Nanobody variants against bacterial dihydrofolate reductase

The target is bacterial dihydrofolate reductase, the enzyme that reduces dihydrofolate to tetrahydrofolate. The site combines exposed loops with parts of neighbouring helices and strands, and the binder is a nanobody. Every structure here is predicted, and every outcome comes from scoring a modelled interface rather than from measurement.

Target sequence: MVSIIVAVAENGVIGDKNTLLWHISEDLKHFKAVTTGHPVIMGRKTYESLGRPLPNRTNVVITRQQAEIAGCTVAHSLGEALALFPGDDEVFVIGGAQIYAQALPLADRFYLTRVFRAYEGDTHFPEWDEAQWRLLSSESFASGANYPYPFAFETYERRRN

Starting nanobody: EVQLVESGGGVVQPGGSLRLSCAASGFTFSRYPMAWYRQAAGIERELIASINARGTTDYVDSVKGRFTISRDNSENTMYLQMNSLRAEDTGLYYCARFPGQRAELSYWGQGTLVTVSS

Structure prediction before any mutation:
């Protein structure tokens, strides 16, 4: 089972020149809870943003370079990365934008954090057809003392005919 | 090595103003979102304002309209203009560089004390 996990601004932005536009501590906790114990697949720029492998997860980094990365498995395409995990295990695609675009047609489940704030940025999440997806759960958080904007955790699964 | 040094704290009367500064070194300042955190006695540090690399700002409700975050990328310095100060604004104010999206917060200064005396 291939899953995507992402946080997206109201206007579709997910980043700008590999820098963060926002930080939500509850989203970090949510990400950890959802992905711990599962393989995670990312592009090289996303790994560079982390700075180290995520603990308690098999970390796969997609890069064209012939370099080893300590604590990670290196793959040279999304197809190669996915082939490492045959069977029914849940595998998470965690970014960036090019990897999301390749994974979206293949994904079975979609973990979306909606950030209800628009940001200027150069990197957008690919367009997706919400009619093809069924909402499994939603949990909303208001702005206030802890967060300057509202956000929500949504979980979708791909519709079967 | 990443260094963040806060300054400008002090004692001020309610309704008064202070301007905090954060001098940054050891990284490409203009590429990173920055934030101010506040810690009152016996409470966890709380985010109060942030500014991203494009200059977009966010504020928690308790400071919105009273505090202004800004940055000067040519001086590698972030600022917090605090107006209409209240007793509840008393605390230790930390400058922070935001971590990578899924990384833990790991870079902040030693803090500067703001005391709003009634």
């Amino acid at each position: 089972m291939v899953s995507i996990i992402v946080a997206v601004a109201e206007n579709g932005v997910i980043g700008d020149k590999n820098t963060l536009l926002w930080h939500i501590s509850e989203d970090l906790k949510h990400f950890k809870a959802v992905t711990t114990g599962h393989p995670v697949i990312m592009g090289r720029k996303t790994y560079e943003s982390l700075g180290r492998p995520l603990p308690n997860r098999t970390n796969v980094v997609i890069t064209r370079q012939q370099a080893e990365i300590a604590g990670c498995t290196v793959a040279h395409s999304l197809g190669e990365a996915l082939a490492l995990f045959p069977g029914d295990d849940e595998v998470f695609v965690i970014g960036g934008a090019q990897i999301y675009a390749q994974a979206l047609p293949l994904a079975d489940r979609f973990y979306l954090t909606r950030v209800f704030r628009a940001y200027e940025g150069d990197t957008h999440f690919p367009e997706w057809d919400e009619a093809q997806w069924r909402l499994l759960s939603s949990e909303s958080f208001a702005s206030g003392a802890n967060y300057p904007y509202p956000f929500a955790f949504e979980t979708y699964e791909r519709r079967r005919n | 090595e990443v260094q963040l040094v806060e300054s400008g704290g002090g004692v001020v009367q309610p309704g008064g103003s202070l301007r905090l500064s954060c001098a940054a070194s050891g990284f490409t300042f203009s590429r990173y979102p920055m934030a101010w955190y506040r810690q009152a006695a016996g409470i966890e540090r709380e985010l109060i304002a942030s500014i991203n690399a494009r200059g977009t700002t966010d504020y928690v409700d308790s400071v919105k309209g009273r505090f202004t975050i800004s940055r000067d990328n040519s001086e590698n310095t972030m600022y917090l203009q605090m107006n209409s100060l209240r007793a509840e604004d008393t605390g230790l104010y930390y400058c922070a560089r935001f971590p990578g999206q899924r990384a833990e917060l790991s870079y902040w200064g030693q803090g500067t004390l703001v005391t709003v005396s009634s």

Numbering is sequential along each chain, with no antibody scheme. At the start, the binder's CDR2 loop forms salt bridges from R54 to target D16 and E120, and from D58 to target R117. Its CDR3 loop rests against target L20, W22, H23 and F31. Each step edits the reference, meaning the best nanobody so far, and is compared with it.

What do P33F and R102Y do, when P33 in CDR1 only grazes target T19, L20 and L21, and R102 in CDR3 lies against target F31? The pair is predicted to strengthen binding greatly and becomes the reference. F33 covers the target loop from L20 to H23, Y102 meets target L28 and F31, and binder N52 gains a hydrogen bond to the target L21 backbone. Aromatic rings probably suit these largely nonpolar surfaces, though neither edit can be credited alone.

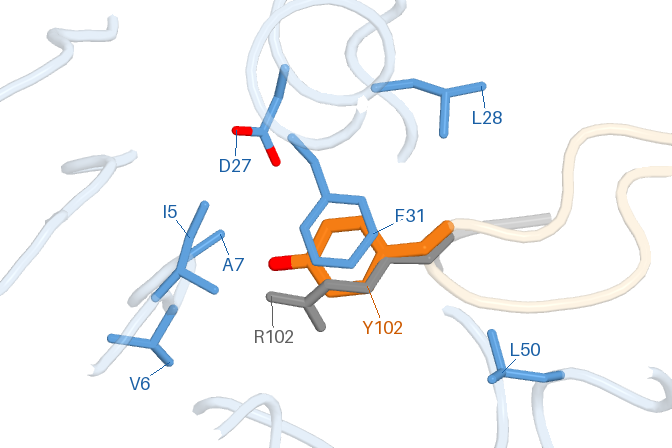
R102Y near target A7, D27, L28 and F31, with the old side chain gray, the new one orange and target residues blue. Here and below, any dashes link polar atoms that lie close in one sampled model; the text counts only contacts that most of the models share.

How does G100W fare, replacing a CDR3 glycine in faint contact with target L20 and S49? It ranks higher and is carried forward. The indole settles against target T46, S49 and L50, while binder Y102 gains a hydrogen bond to target D27. The benefit plausibly comes from burying more surface, with some help from that new bond.

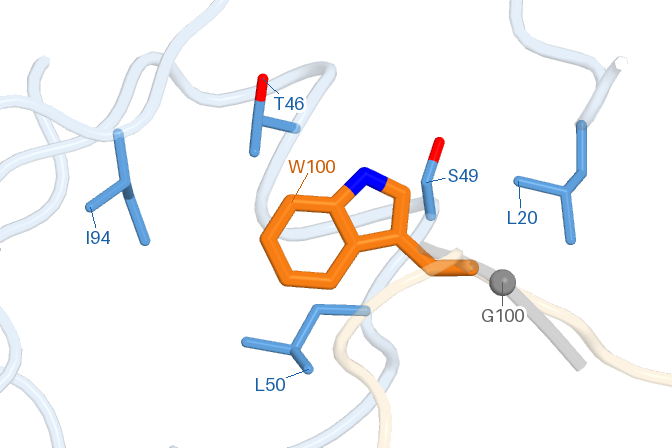
G100W beside target L20, T46, S49, L50 and I94.

Binder Y102 bonds to target D27 and touches L28 and F31, while binder A103 skims target L28 and L50, so what follows from Y102S with A103L? This step is expected to reduce affinity sharply, and the reference stays. L103 reaches target L28, but S102 retains almost none of the tyrosine's contacts. Losing the ring from this helix is a likely cost, although the edits are not separated.

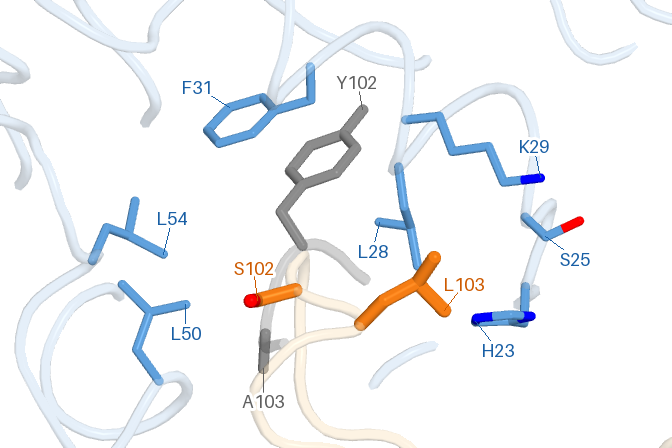
Y102S and A103L near target L28, F31, L50 and L54.

What about F33I with Q101Y, where F33 spans target L20 to H23, and Q101 touches target L20 and hydrogen-bonds to W22? The variant ranks far lower and is dropped. I33 misses target H23, Y101 lies against target L50 and L54, and the nanobody shifts its pose. Reduced loop coverage, a bulky ring in place of a polar contact, or both could be responsible.

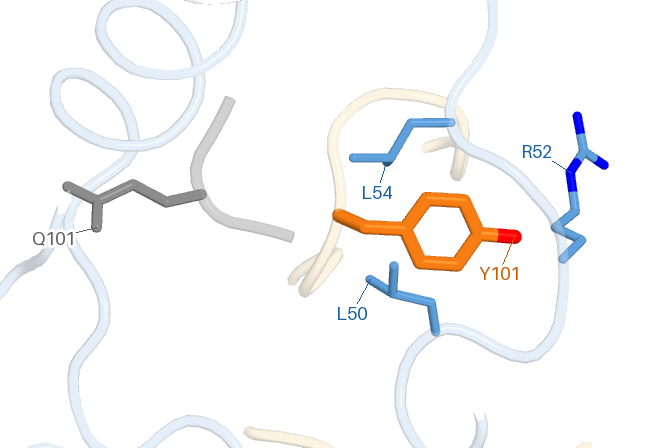
Q101Y near target L50, R52 and L54, with the old binder laid onto the new pose.

What happens with W100G and Q101T, given that W100 rests on target T46, S49 and L50, and Q101 engages target L20 and W22? The result is inferior by the score, so neither edit is kept. Both small residues make only glancing contact, and binder Y102 loses its bond to target D27. In this combination, CDR3 appears to give up packing with nothing in return.

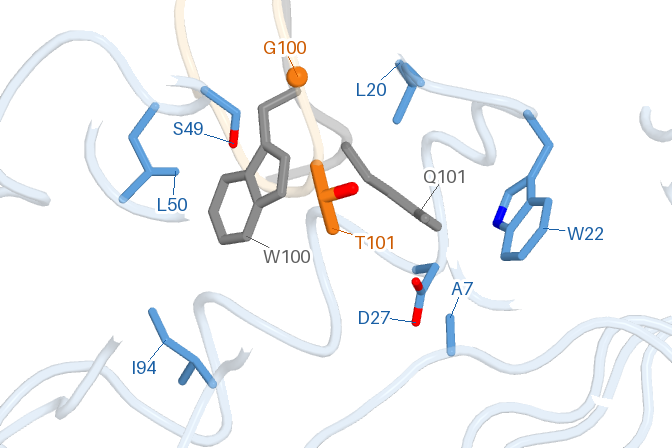
W100G and Q101T among target L20, W22, D27, S49 and L50.

How do A103S and L105Y compare, at CDR3 positions where A103 brushes target L28 and L50, and L105 hardly reaches target R52? Together they are expected to enhance affinity, and both enter the reference. S103 remains peripheral, whereas Y105 lies along target R52 and hydrogen-bonds to the L50 backbone. The contacts point toward the tyrosine, which offers both a flat face and a hydroxyl, but the step does not isolate it.

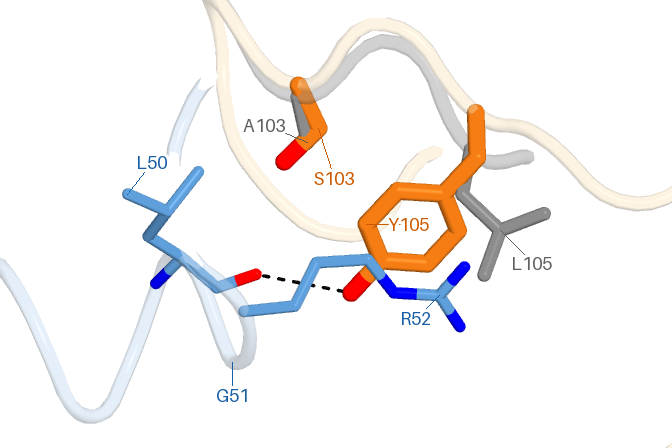
L105Y and A103S beside target L50, G51 and R52.

What comes of D58E with Y105L, when D58 bonds to target R117 and Y119 and touches P148 and Y149, and Y105 engages target L50 and R52? Binding is predicted to weaken greatly, leaving the reference unchanged. E58 keeps the same partners, but L105 lacks the hydrogen bond, and binder T56, V60 and D61 lose contacts with target Y119, Y147 and G144. Glutamate's extra methylene may displace the neighbouring stretch even though the charge is conserved.

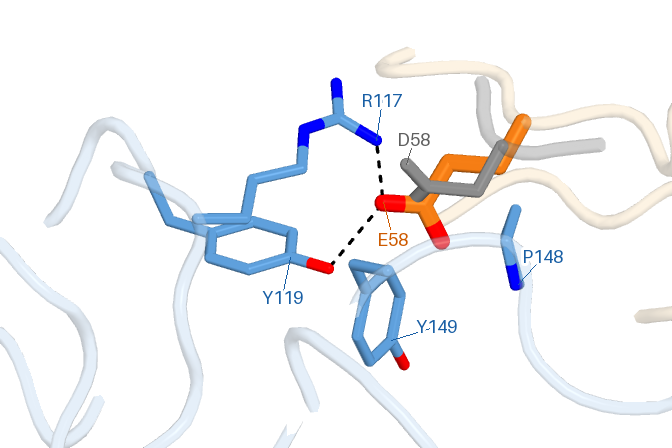
D58E among target R117, Y119, P148 and Y149.

Where do F33H and W100Q lead, replacing the rings that cover target L20 to H23 and target T46, S49 and L50? The design ranks far lower and is set aside. Its placement on the target is too uncertain for contacts to be read. One possibility is that more polar side chains serve these patches poorly.

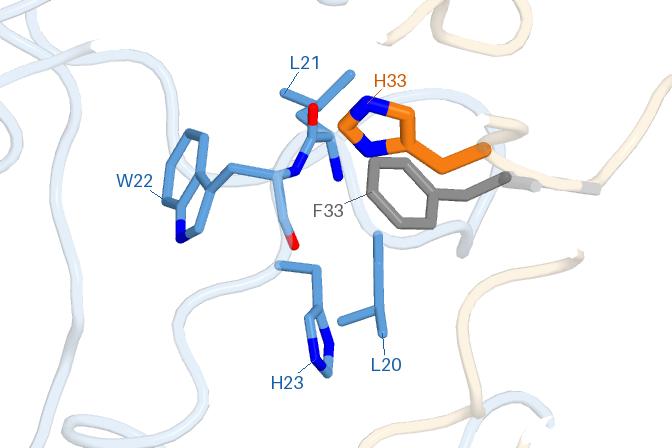
F33H with target L20, L21, W22 and H23.

What is the effect of A53Q and Q101L, where A53 in CDR2 touches target T19, and Q101 now sits loosely near target L20, W22, D27 and their neighbours? The pair is far inferior by the score and is not retained. Q53 hydrogen-bonds to target T19 and the D16 backbone, and L101 meets target L50. However, binder R54 loses its salt bridge to target E120, and binder F33 leaves target L20. The new bonds may not repay the loss of established contacts.

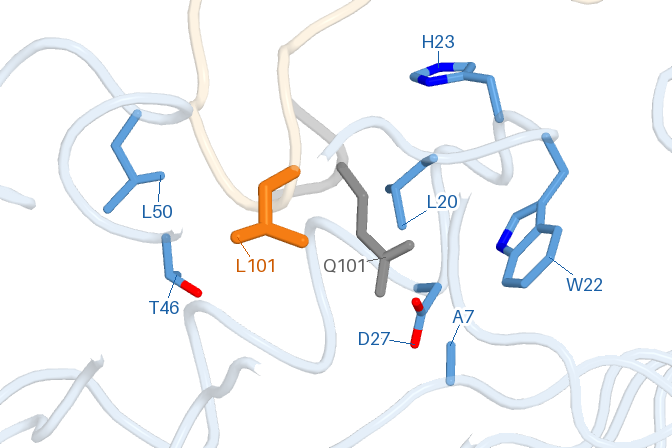
Q101L near target L20, W22, D27 and L50.

How does F98N fare alone, at a CDR3 position whose ring leans on target H23? A large drop in affinity is expected, so F98 stays. N98 merely grazes target L20, and binder N52 and D61 lose their hydrogen bonds to the target backbone. Effects this far from the edit suggest that the phenylalanine helps seat the whole nanobody.

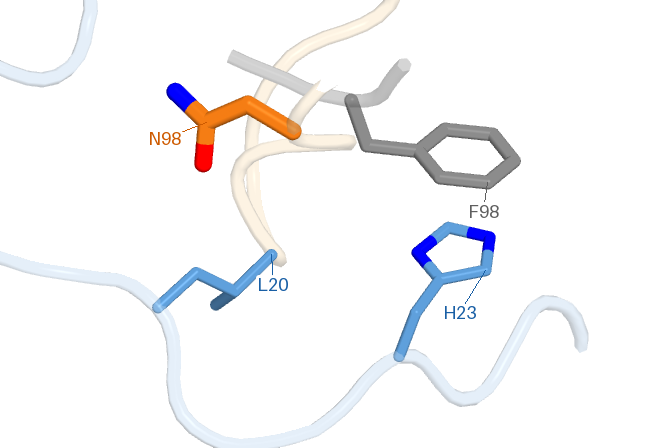
F98N beside target L20 and H23.

What results from F98Q, Q101L and Y102W, with F98 on target H23, Q101 loosely placed, and Y102 against target D27, L28 and F31? The trio ranks far lower and is discarded. Q98 still touches target H23, L101 meets target S49 and L50, and W102 contacts target F31 and I94 without bonding to D27. Framework contacts with target G144 and Y147 also disappear, hinting at poorer seating that cannot be assigned to one edit.

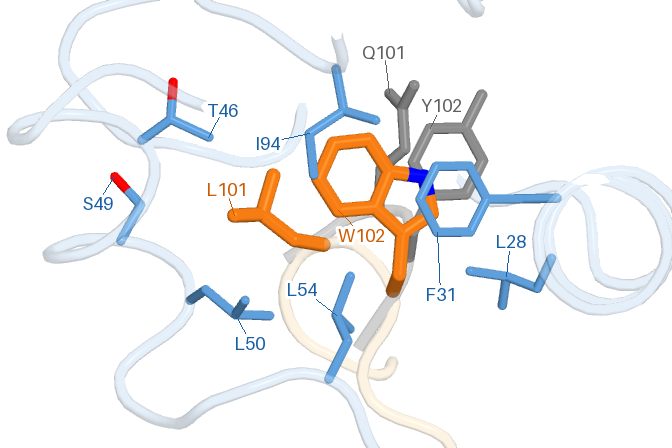
Y102W and Q101L among target L28, F31, S49, L50 and I94.

What do W100I and Y102V bring, replacing rings that contact target T46, S49 and L50 and target D27, L28 and F31? They are predicted to weaken binding markedly, and the reference holds. The pose shifts, I100 makes only light contact, and V102 moves to target L50, R52 and L54, while framework contacts are lost. Hydrophobic character alone seems insufficient, perhaps because these branched side chains lack the necessary shape.

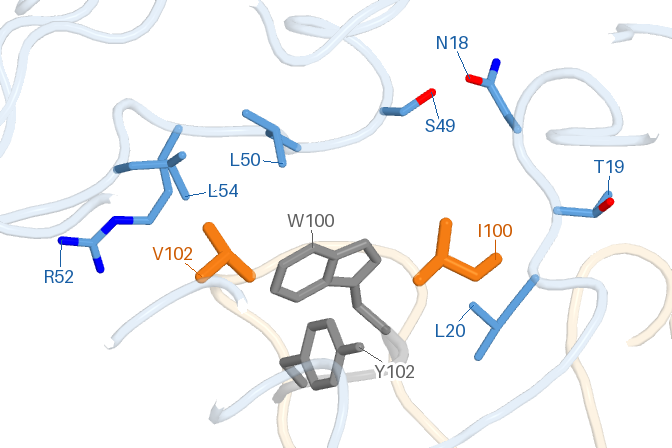
Y102V and W100I near target L20, S49, L50, R52 and L54, with the old binder laid onto the new pose.

How does S103L compare, when the serine scarcely reaches target L28 and L50? It ranks lower, so serine remains. L103 presses against target L50 and R52, but neighbouring binder E104 loses its contact with target P55 and its salt bridge to R57. Added bulk here probably costs the neighbour more than it gains locally.

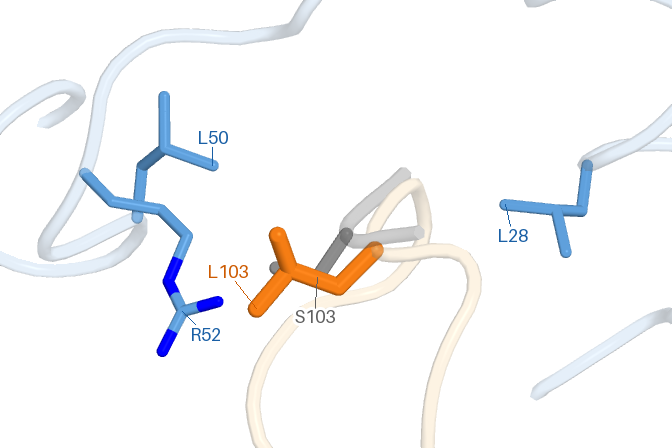
S103L beside target L28, L50 and R52.

What follows from Y102M and E104W, where Y102 engages target D27, L28 and F31, and E104 touches target P55 and forms salt bridges with K32 and R57? The variant is far inferior by the score and goes no further. No reliable pose emerges, so new contacts cannot explain the result. Chemically, the pair removes both a hydrogen-bonding ring and an acid facing basic residues.

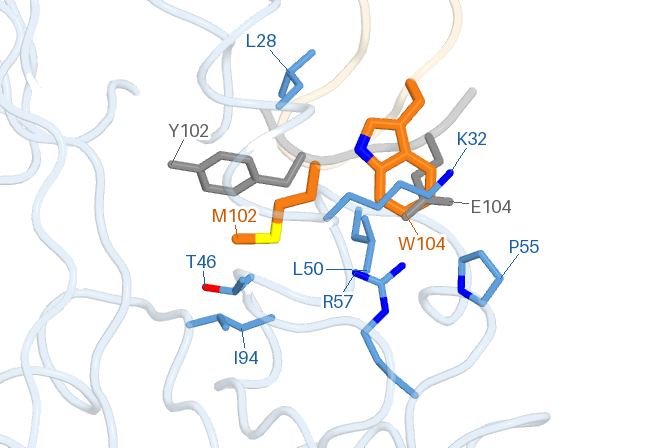
Y102M and E104W with target L28, K32, L50, P55 and R57.

How do R31D and W100G fare, with R31 in CDR1 bonded to the target K17 backbone and W100 against target T46, S49 and L50? They are expected to reduce affinity, and the variant is dropped. D31 loses the bond to K17. G100 bonds to the target S49 backbone, binder S103 bonds to that of L50, and binder Y102 exchanges target D27 for the A7 backbone. These new bonds apparently fall short of replacing what the two large side chains supply.

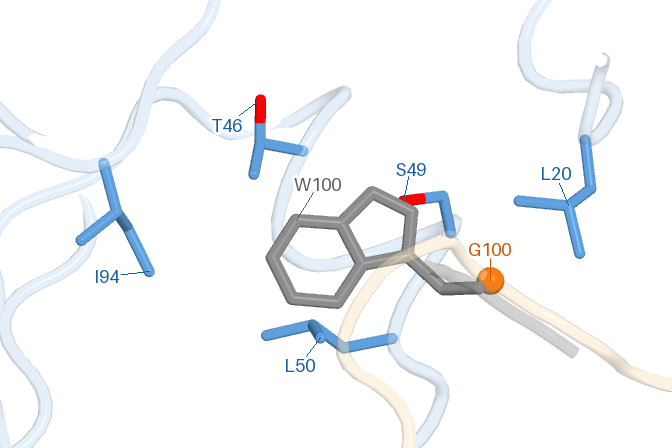
W100G beside target L20, T46, S49, L50 and I94.

What comes of P99L, W100G and Y105L, where P99 grazes target S49, W100 covers target T46, S49 and L50, and Y105 engages target L50 and R52? The combination is superior by the score and becomes the reference. L99 lightly touches target L20 and S49 to G51, and L105 rests on target G51 and R52. Binder G100, Y102 and S103 hydrogen-bond to the target backbone at S49, A7 and L50, respectively, with Y102 leaving D27.

W100G and Y105L each appear in lower-ranked variants, so context seems to matter. Removing proline may let the loop settle into this backbone-bonded arrangement, but P99L is not tested alone and its light contacts do not explain the gain.

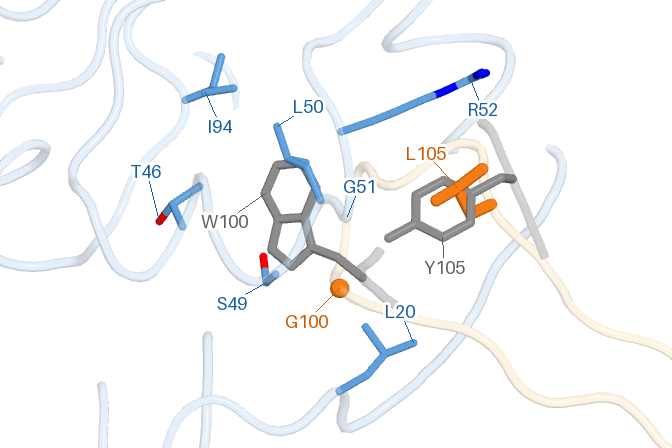
W100G and Y105L near target T46, S49, L50, G51 and R52.

What do N52S and D58E do, when N52 touches target L21 and bonds to its backbone, and D58 engages target R117, Y119, P148 and Y149? They are predicted to weaken binding greatly and are not kept. S52 loses the hold on L21. E58 again keeps its partners while binder T56 loses target Y119, and binder T57 also loses its bond to target R117. This repetition suggests that the longer acid disturbs CDR2, although D58E is never tested alone.

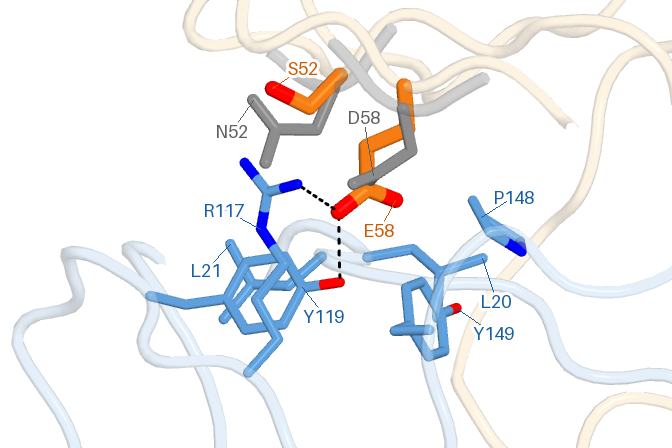
D58E and N52S with target L21, R117, Y119, P148 and Y149.

The best design overall carries P33F, P99L, R102Y and A103S relative to the start, and ranks far higher than it.

Final nanobody: EVQLVESGGGVVQPGGSLRLSCAASGFTFSRYFMAWYRQAAGIERELIASINARGTTDYVDSVKGRFTISRDNSENTMYLQMNSLRAEDTGLYYCARFLGQYSELSYWGQGTLVTVSS

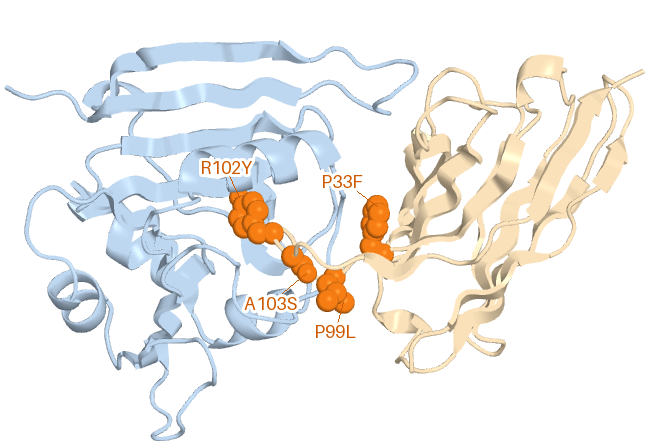
The final complex, with the target pale blue, the binder pale orange and side chains that differ from the start as orange spheres.

Against this target, the predictions favor aromatic rings at three binder positions: F33 over the target loop from L20 to H23, F98 against target H23, and Y102 against target F31 with a hydrogen-bond partner nearby. Only F98 is tested by a single edit. Around these rings, they favor polar groups of suitable charge and reach: R31 and N52 for the target backbone at K17 and L21, R54 for target D16 and E120, and the short acid D58 for target R117 and Y119. In the best design, Q101 bonds to target D27, and E104 pairs with target R52 and R57.

The rest of CDR3 is best judged as a unit. Tryptophan at 100 is favored beside P99, yet the top arrangement combines L99, G100, a small S103 and L105, bonding along the target backbone. The predictions disfavor asparagine at 98 and leucine at 103, along with combinations that replace F33, Q101 or Y102, or lengthen D58. They also caution against gaining a local contact at the expense of established salt bridges or the framework's hold on the target loop around G144.